Side-chain replacements in a minibinder against Rad52

The starting design was a 65-residue minibinder of three helices, modelled against the DNA repair protein Rad52.

Target sequence: MGNKMTQINKKNMEIWEQLSKTNPKYTKPINKGWGTITTIDPMYQIKMMTNQFGPIGKGWSYHVNYHYTDKLIFAEVSIKYCLDAEWREFGPVCSVAPLGKNNGKLDDEAPKKAMTDALTKAFSHIGLCADVFLNEFDGNKYVIDDFDDQNSVKKTTGSTLNNNVANIKRRQNG

Starting binder: MKDLTEEEMEELLDEFGGAILEAGDDIAQVFFGDDYNPLEFTDENEKLFNEARRIIYDEYKEIKQ

This is the structural model for those sequences.
């Protein structure tokens, strides 16, 4: 279908489109009862930000605030980046992880889990790996095209995240 | 423990986005262990999943006071 956007809209989408296509090599599926999610390698995401904006600390950075409750740790992530010689900032974007494990012991990885999840979500807000979040990622839909056999099964996570929001509302009402 | 209201769920979605679904599942596995099976979609699993999100909401409100 011919031209989709005005020249102004193309300009607004430049960073998004540069960041939004995920290399399936750096993803892994996780199966859940309600669906499959795609995880994205954190170092791949940092590399993509660095390629786009320059070295961390010079072209972009992030800040994390942690909040501990009795059972949970919350992480709030804000992103700064330099664009057109001006610093821009957005956030915070929040995520959460349990402090304990199934066996009753403390989970020493809980801060990392919360921070990494919040950081991934914050990156997606400027378009990084957005195809995963918008049901546009097809690393291995229901058809088995093998770049990586482990990725051949149940790759639905971009759509899963959007479908999961709708499913959350239906479950909440149901 | 009460289910989240529509307003409470919308607040969680505004703050956490789609991450609340993953967090709820992870927290349900930790808190409810053998009673929660993340590979099944049953009425009991849904109940436990929703209890996990209630815990998230209540503790989130504590840090925002």

Binder residues F16, I27, I56, Y60 and I63 lay across a largely nonpolar strand surface that included target L72, F74, V96 and P98. At its edge, binder E59 hydrogen-bonded to target T69 and the backbone of K71 and L72. Binder L21 rested against target W34, N164 and I168, while binder D25 formed a salt bridge with target K32. All structures and binding outcomes here were predicted, with no affinity measurements to support them. Each design was compared with its parent, the best design up to that point.

1. F16->M/V30->I was predicted to weaken binding. Methionine met the same target residues as phenylalanine, F74, C94, S95 and V96, while isoleucine exchanged target G100 for N102. The binder moved, and its I56 lost contact with target V96. A flat ring may cover these strands better than a flexible chain, but neither replacement was tested alone.

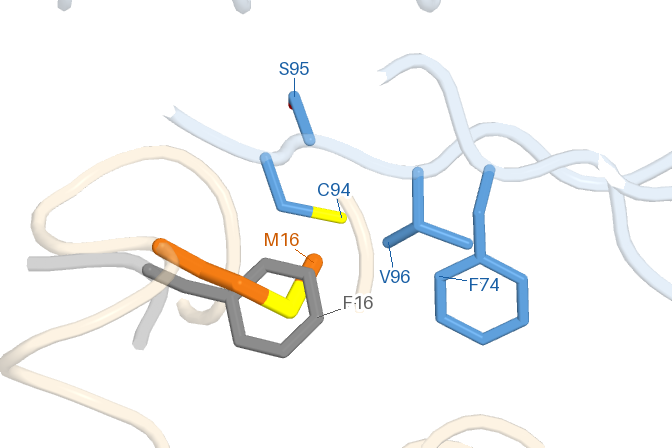
Binder F16->M beside target F74, C94, S95 and V96, with the old side chain gray, the new one orange and target residues blue. In every panel, a dashed line is a polar contact in that particular model; some don't hold up in repeat predictions, and the text doesn't count them.

2. With E6->F/E59->H, predicted affinity decreased sharply, and the binder could not be placed reliably. In the parent, E6 had no lasting contact, whereas E59 made hydrogen bonds to the target backbone. Histidine is a poor substitute for a carboxylate as an acceptor, which made position 59 the likelier source of the loss.

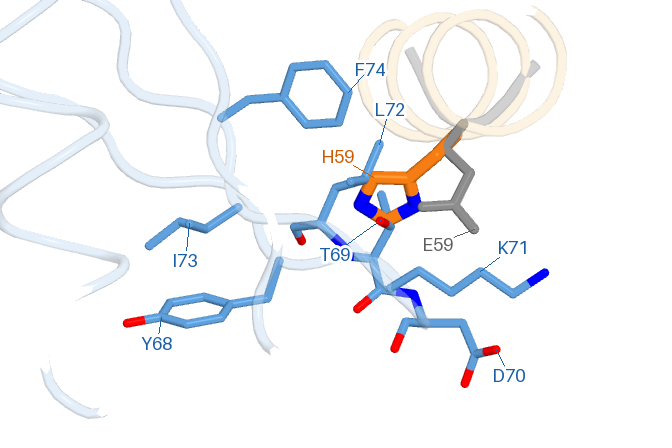
Binder E59->H, overlaid on the parent's pose, with target Y68 through F74.

3. I27->R/K64->R came out far behind in the prediction, leaving the binding geometry uncertain. Binder I27 had covered target L72 and P98, and binder K64 had paired with target E76. Arginine preserved the charge at 64, so the more plausible cost was bringing a charge into the nonpolar contact at 27.

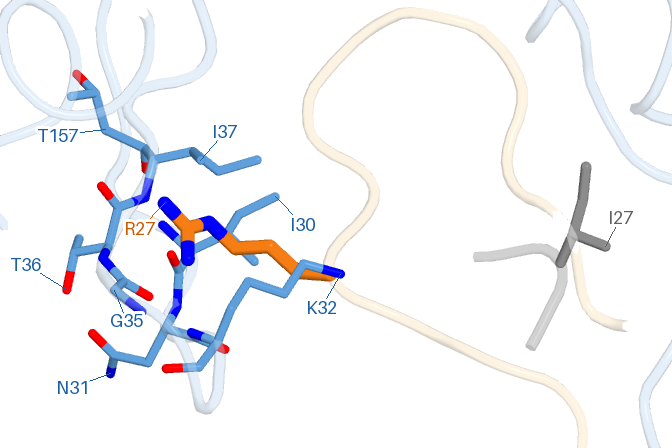
Binder I27->R, overlaid on the parent's pose, near target N31, K32, T36 and I37.

4. Predicted binding was weaker for L4->N/E22->Y. Binder E22 had lain against target I37, close to the like charge of D117. Tyrosine removed that repulsion but gave up I37 and only grazed target N164, while position 4 lost a faint contact with target Q172. The binder settled differently, with its Y60 gaining a hydrogen bond to target E76 and its F16 leaving target V96. The lost packing may have outweighed the gains.

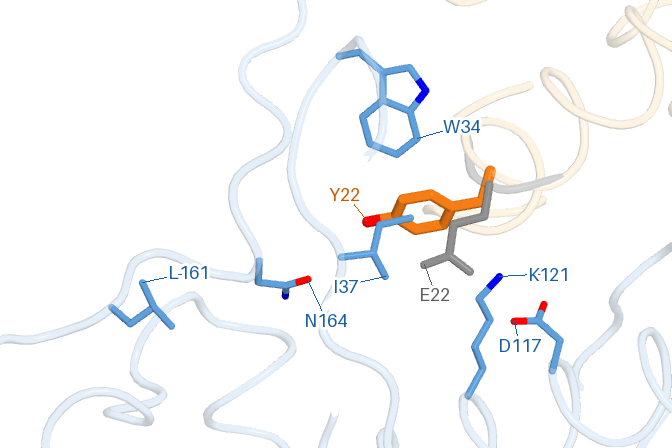
Binder E22->Y among target W34, I37, D117 and N164.

5. E6->D/G33->L gave much lower predicted affinity and no dependable model of the complex. Binder E6 had made no stable contact, and the binder's G33 had merely brushed target N102, so contacts did not explain the loss. Glycine permits backbone angles that leucine disfavors, and the binder loop may have needed them.

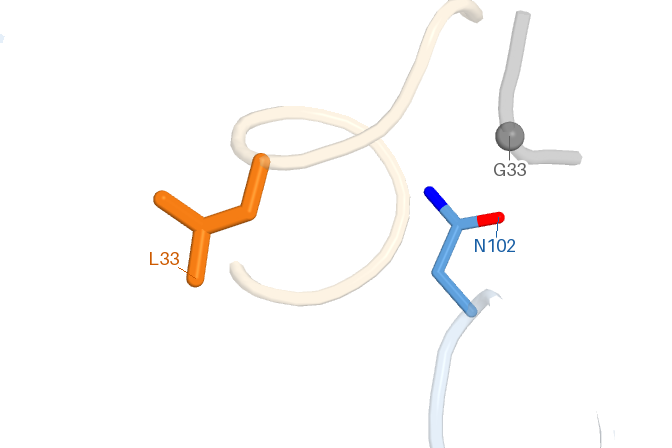
Binder G33->L, overlaid on the parent's pose, beside target N102.

6. D3->F/R53->D left predicted affinity about the same, and the starting design remained the parent. Position 3 engaged the target in neither form. Position 53 gave up marginal contacts with target I168 and R171, and binder D25 and E59 each lost a hydrogen bond. Tolerance of a charge reversal suggested that R53 had contributed little.

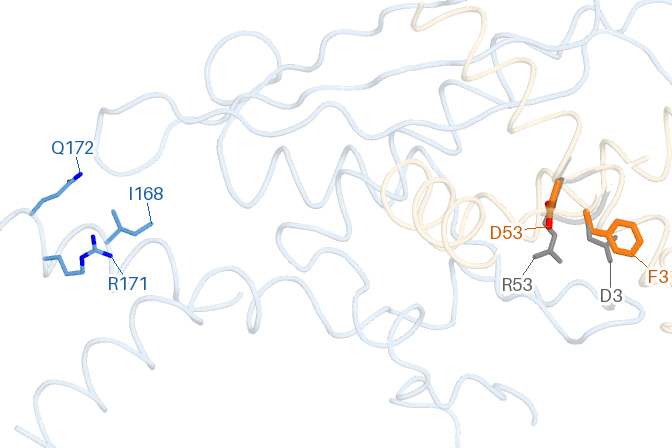
Binder R53->D and D3->F with target I168, R171 and Q172.

7. With A23->R/E46->K, predicted affinity increased, and this design became the parent. Alanine had scarcely reached target V96, whereas arginine lay against it in a repositioned complex. Position 46 traded its contact with target R171 for a slight one with F147. Arginine's long aliphatic stem may have filled space over the strand, although the gain could not be assigned to either replacement.

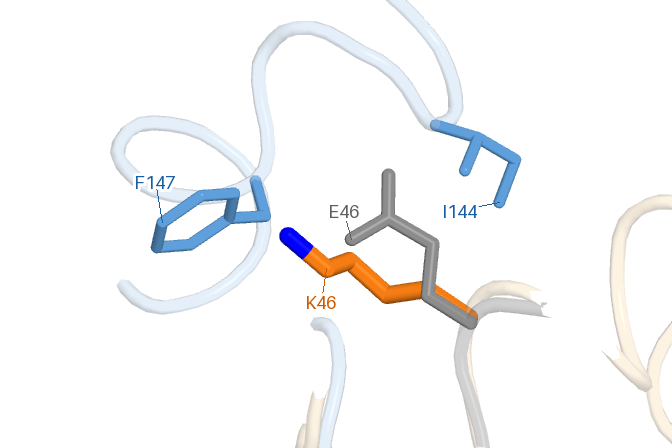
Binder E46->K near target I144 and F147, with the old binder overlaid on the new pose.

8. F41->V made little difference to predicted binding and was not kept. In the parent, F41 touched target G33, W34 and F147. Valine retained G33 and F147, and binder R53 gained a salt bridge with target D148. Either the contact with W34 was dispensable or the new ion pair offset its loss.

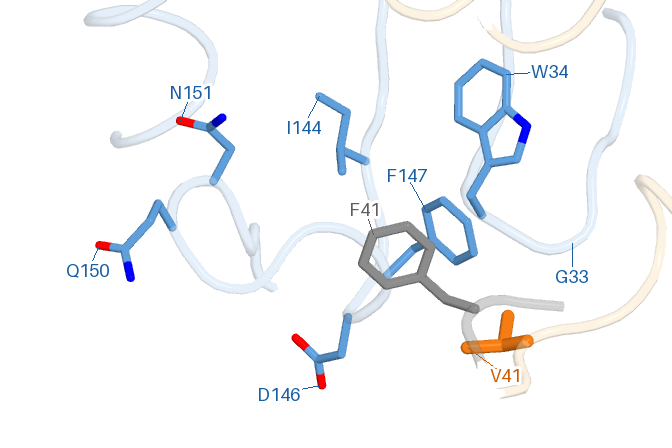
Binder F41->V among target G33, W34, I144 and F147.

9. E22->R/E59->M was predicted to weaken binding greatly, and no trustworthy arrangement emerged. Arginine at 22 might in principle have turned repulsion from target D117 into attraction. Methionine, however, was ill suited to replace the hydrogen bond from binder E59 to target T69. As in design 2, suspicion fell on position 59, though a second replacement clouded the comparison.

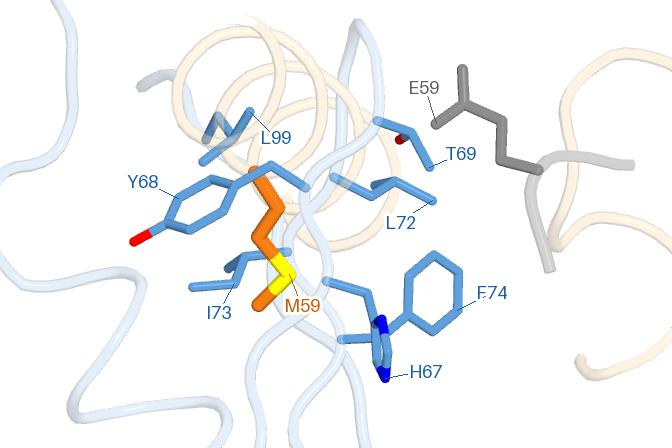
Binder E59->M, overlaid on the parent's pose, near target H67, T69, L72 and F74.

10. Q29->H/L39->F came out roughly level in the prediction, so the parent stayed. Glutamine had skimmed target K32 and N102, whereas histidine hydrogen-bonded to N102. Phenylalanine sat more fully against target G33 than leucine had, and the binder's placement changed. These closer contacts involved target loops, where exposure to water may have limited their value.

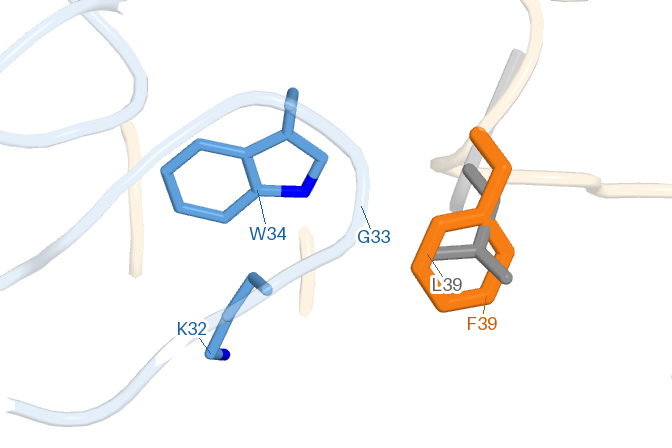
Binder L39->F near target K32, G33 and W34, with the old binder overlaid on the new pose.

11. For E59->V/I63->Q, predicted binding was far weaker, and the binder's position was unresolved. Valine could not supply the side-chain hydrogen bond to target T69, and glutamine put a polar amide where I63 had covered target H67 and F74. Either mismatch could have loosened this end of the third helix.

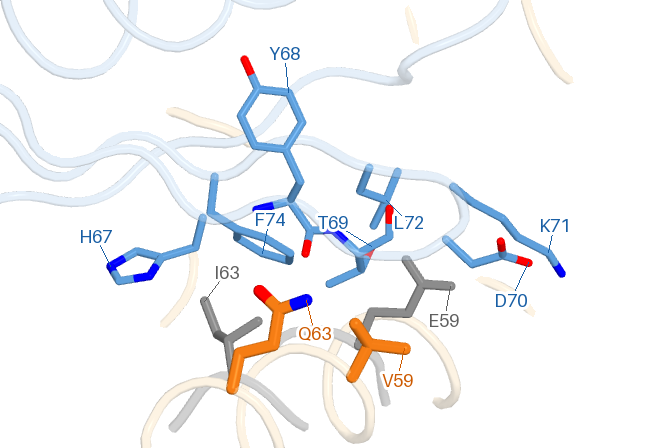
Binder E59->V and I63->Q, overlaid on the parent's pose, near target H67, T69, L72 and F74.

12. A19->S was predicted to strengthen binding and was carried forward. Alanine had only just touched target D117. Serine hydrogen-bonded to both D117 and K121 on a target helix, although the binder shifted and its D25 lost a hydrogen bond to target W34. This lone replacement accounted for the gain, probably because a hydroxyl can both donate and accept hydrogen bonds while adding little bulk.

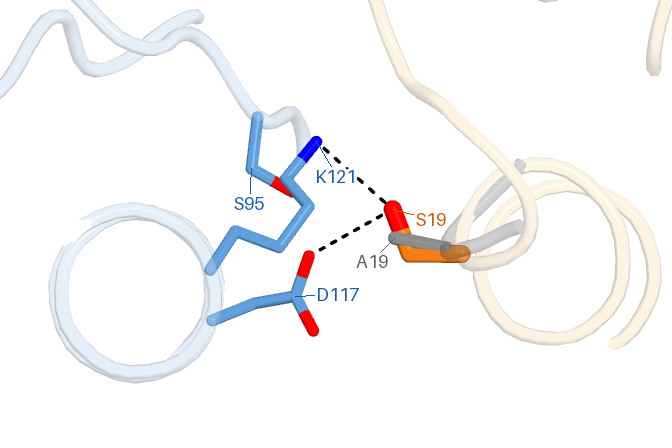
Binder A19->S beside target S95, D117 and K121.

13. After Q29->E/E59->D, predicted affinity was essentially unchanged, and the parent was retained. Position 29 remained at the fringe, by target N102. Aspartate kept the hydrogen bond to target T69 and the packing against L72 and F74, but lost the backbone hydrogen bonds and the parent's salt bridge to target K71. Binder D26 meanwhile paired with target K32. A carboxylate within reach of T69 may thus have been enough.

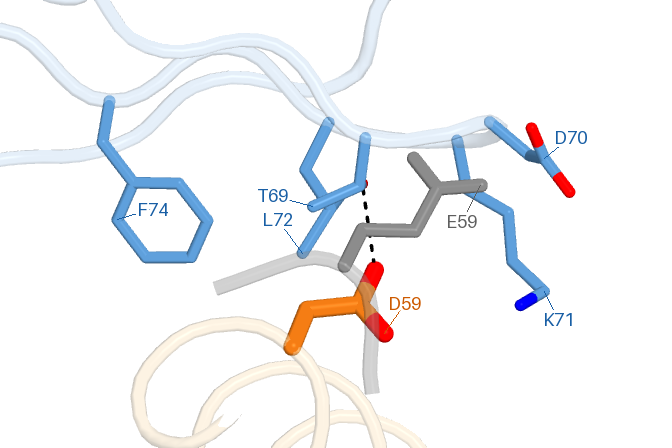
Binder E59->D with target T69, D70, K71, L72 and F74.

14. S19->L lowered predicted affinity by a wide margin. Leucine still touched target D117 and K121 but could not reproduce serine's hydrogen bonds. The binder was displaced, and its R23 exchanged a hydrogen bond to the target V96 backbone for a salt bridge with D117. Since nonpolar alanine had been tolerated, leucine's bulk against charged groups probably added to the cost.

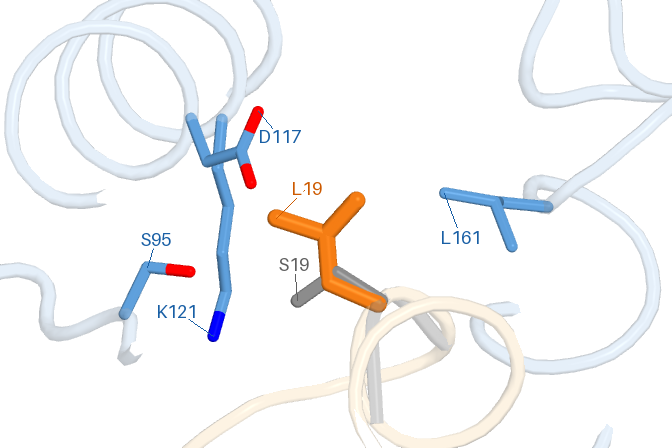
Binder S19->L near target S95, D117, K121 and L161, with the old binder overlaid on the new pose.

15. S19->E/E59->R finished far behind the parent in the prediction. Both positions had hydrogen-bonded to the target, and neither held a consistent contact in the rearranged complex. Binder F16 and R23 lost hydrogen bonds as well. Glutamate may have been repelled by target D117, and arginine could not play the acceptor role of E59.

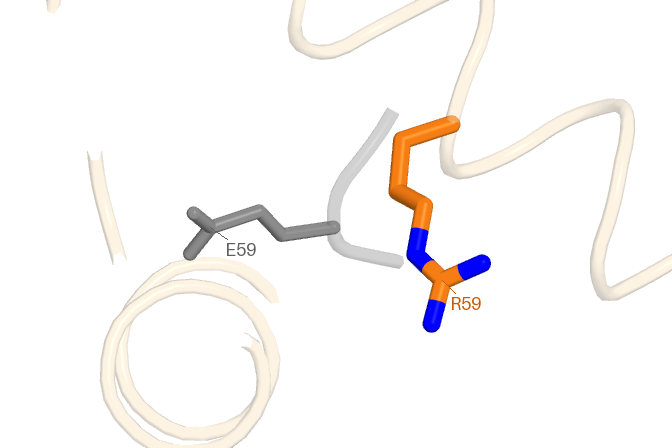
Binder E59->R, with the old binder overlaid on the new pose and no target residue near enough to draw.

16. R53->L/E62->K came out ahead in the prediction, and both replacements were kept. Leucine lightly touched target N164, where arginine had made no regular contact, and position 62 lost a glancing contact with target T69. Elsewhere, binder M9 gained packing against target N164 and I168, and binder E10 paired with target R171, while binder E59 lost its salt bridge and a backbone hydrogen bond. The benefit may have been indirect, through better seating of the first helix.

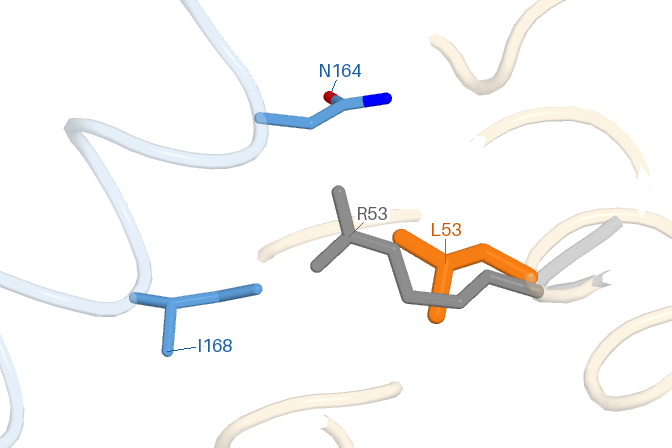
Binder R53->L near target N164 and I168, with the old binder overlaid on the new pose.

The best design overall was design 16, which carried A19->S/A23->R/E46->K/R53->L/E62->K. Its predicted binding was far stronger than that of the starting design, and its interface was modelled with confidence.

Final binder: MKDLTEEEMEELLDEFGGSILERGDDIAQVFFGDDYNPLEFTDENKKLFNEALRIIYDEYKKIKQ

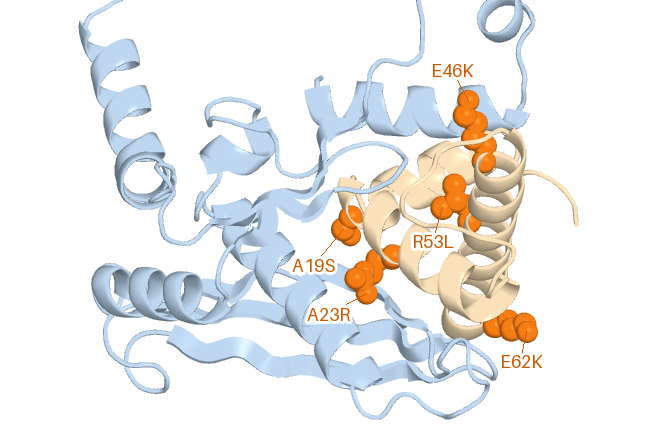
The final complex, with the target pale blue, the binder pale orange and the side chains that differ from the start as orange spheres.

Taken together, the predictions favored nonpolar cover for the Rad52 strands, supplied by binder F16, I27, I56, Y60 and I63 around target L72, F74 and V96. In the final model, binder M9, L13, I20 and L21 formed a second nonpolar patch around target I168, with binder E10 and D14 paired to target R171. The clearest preference was for a small hydroxyl side chain at binder position 19, facing target D117 and K121. An acid, either glutamate or aspartate, appeared to suit position 59 beside target T69. Binder R23 with K46, and L53 with K62, were favored as pairs.

The predictions argued against bulk at position 19. Less certainly, because the replacements came in pairs, they also disfavored removing the acid at 59, placing charged or polar groups at 27 or 63, giving up the ring at 16, and replacing the binder's E22 or its loop glycine at 33.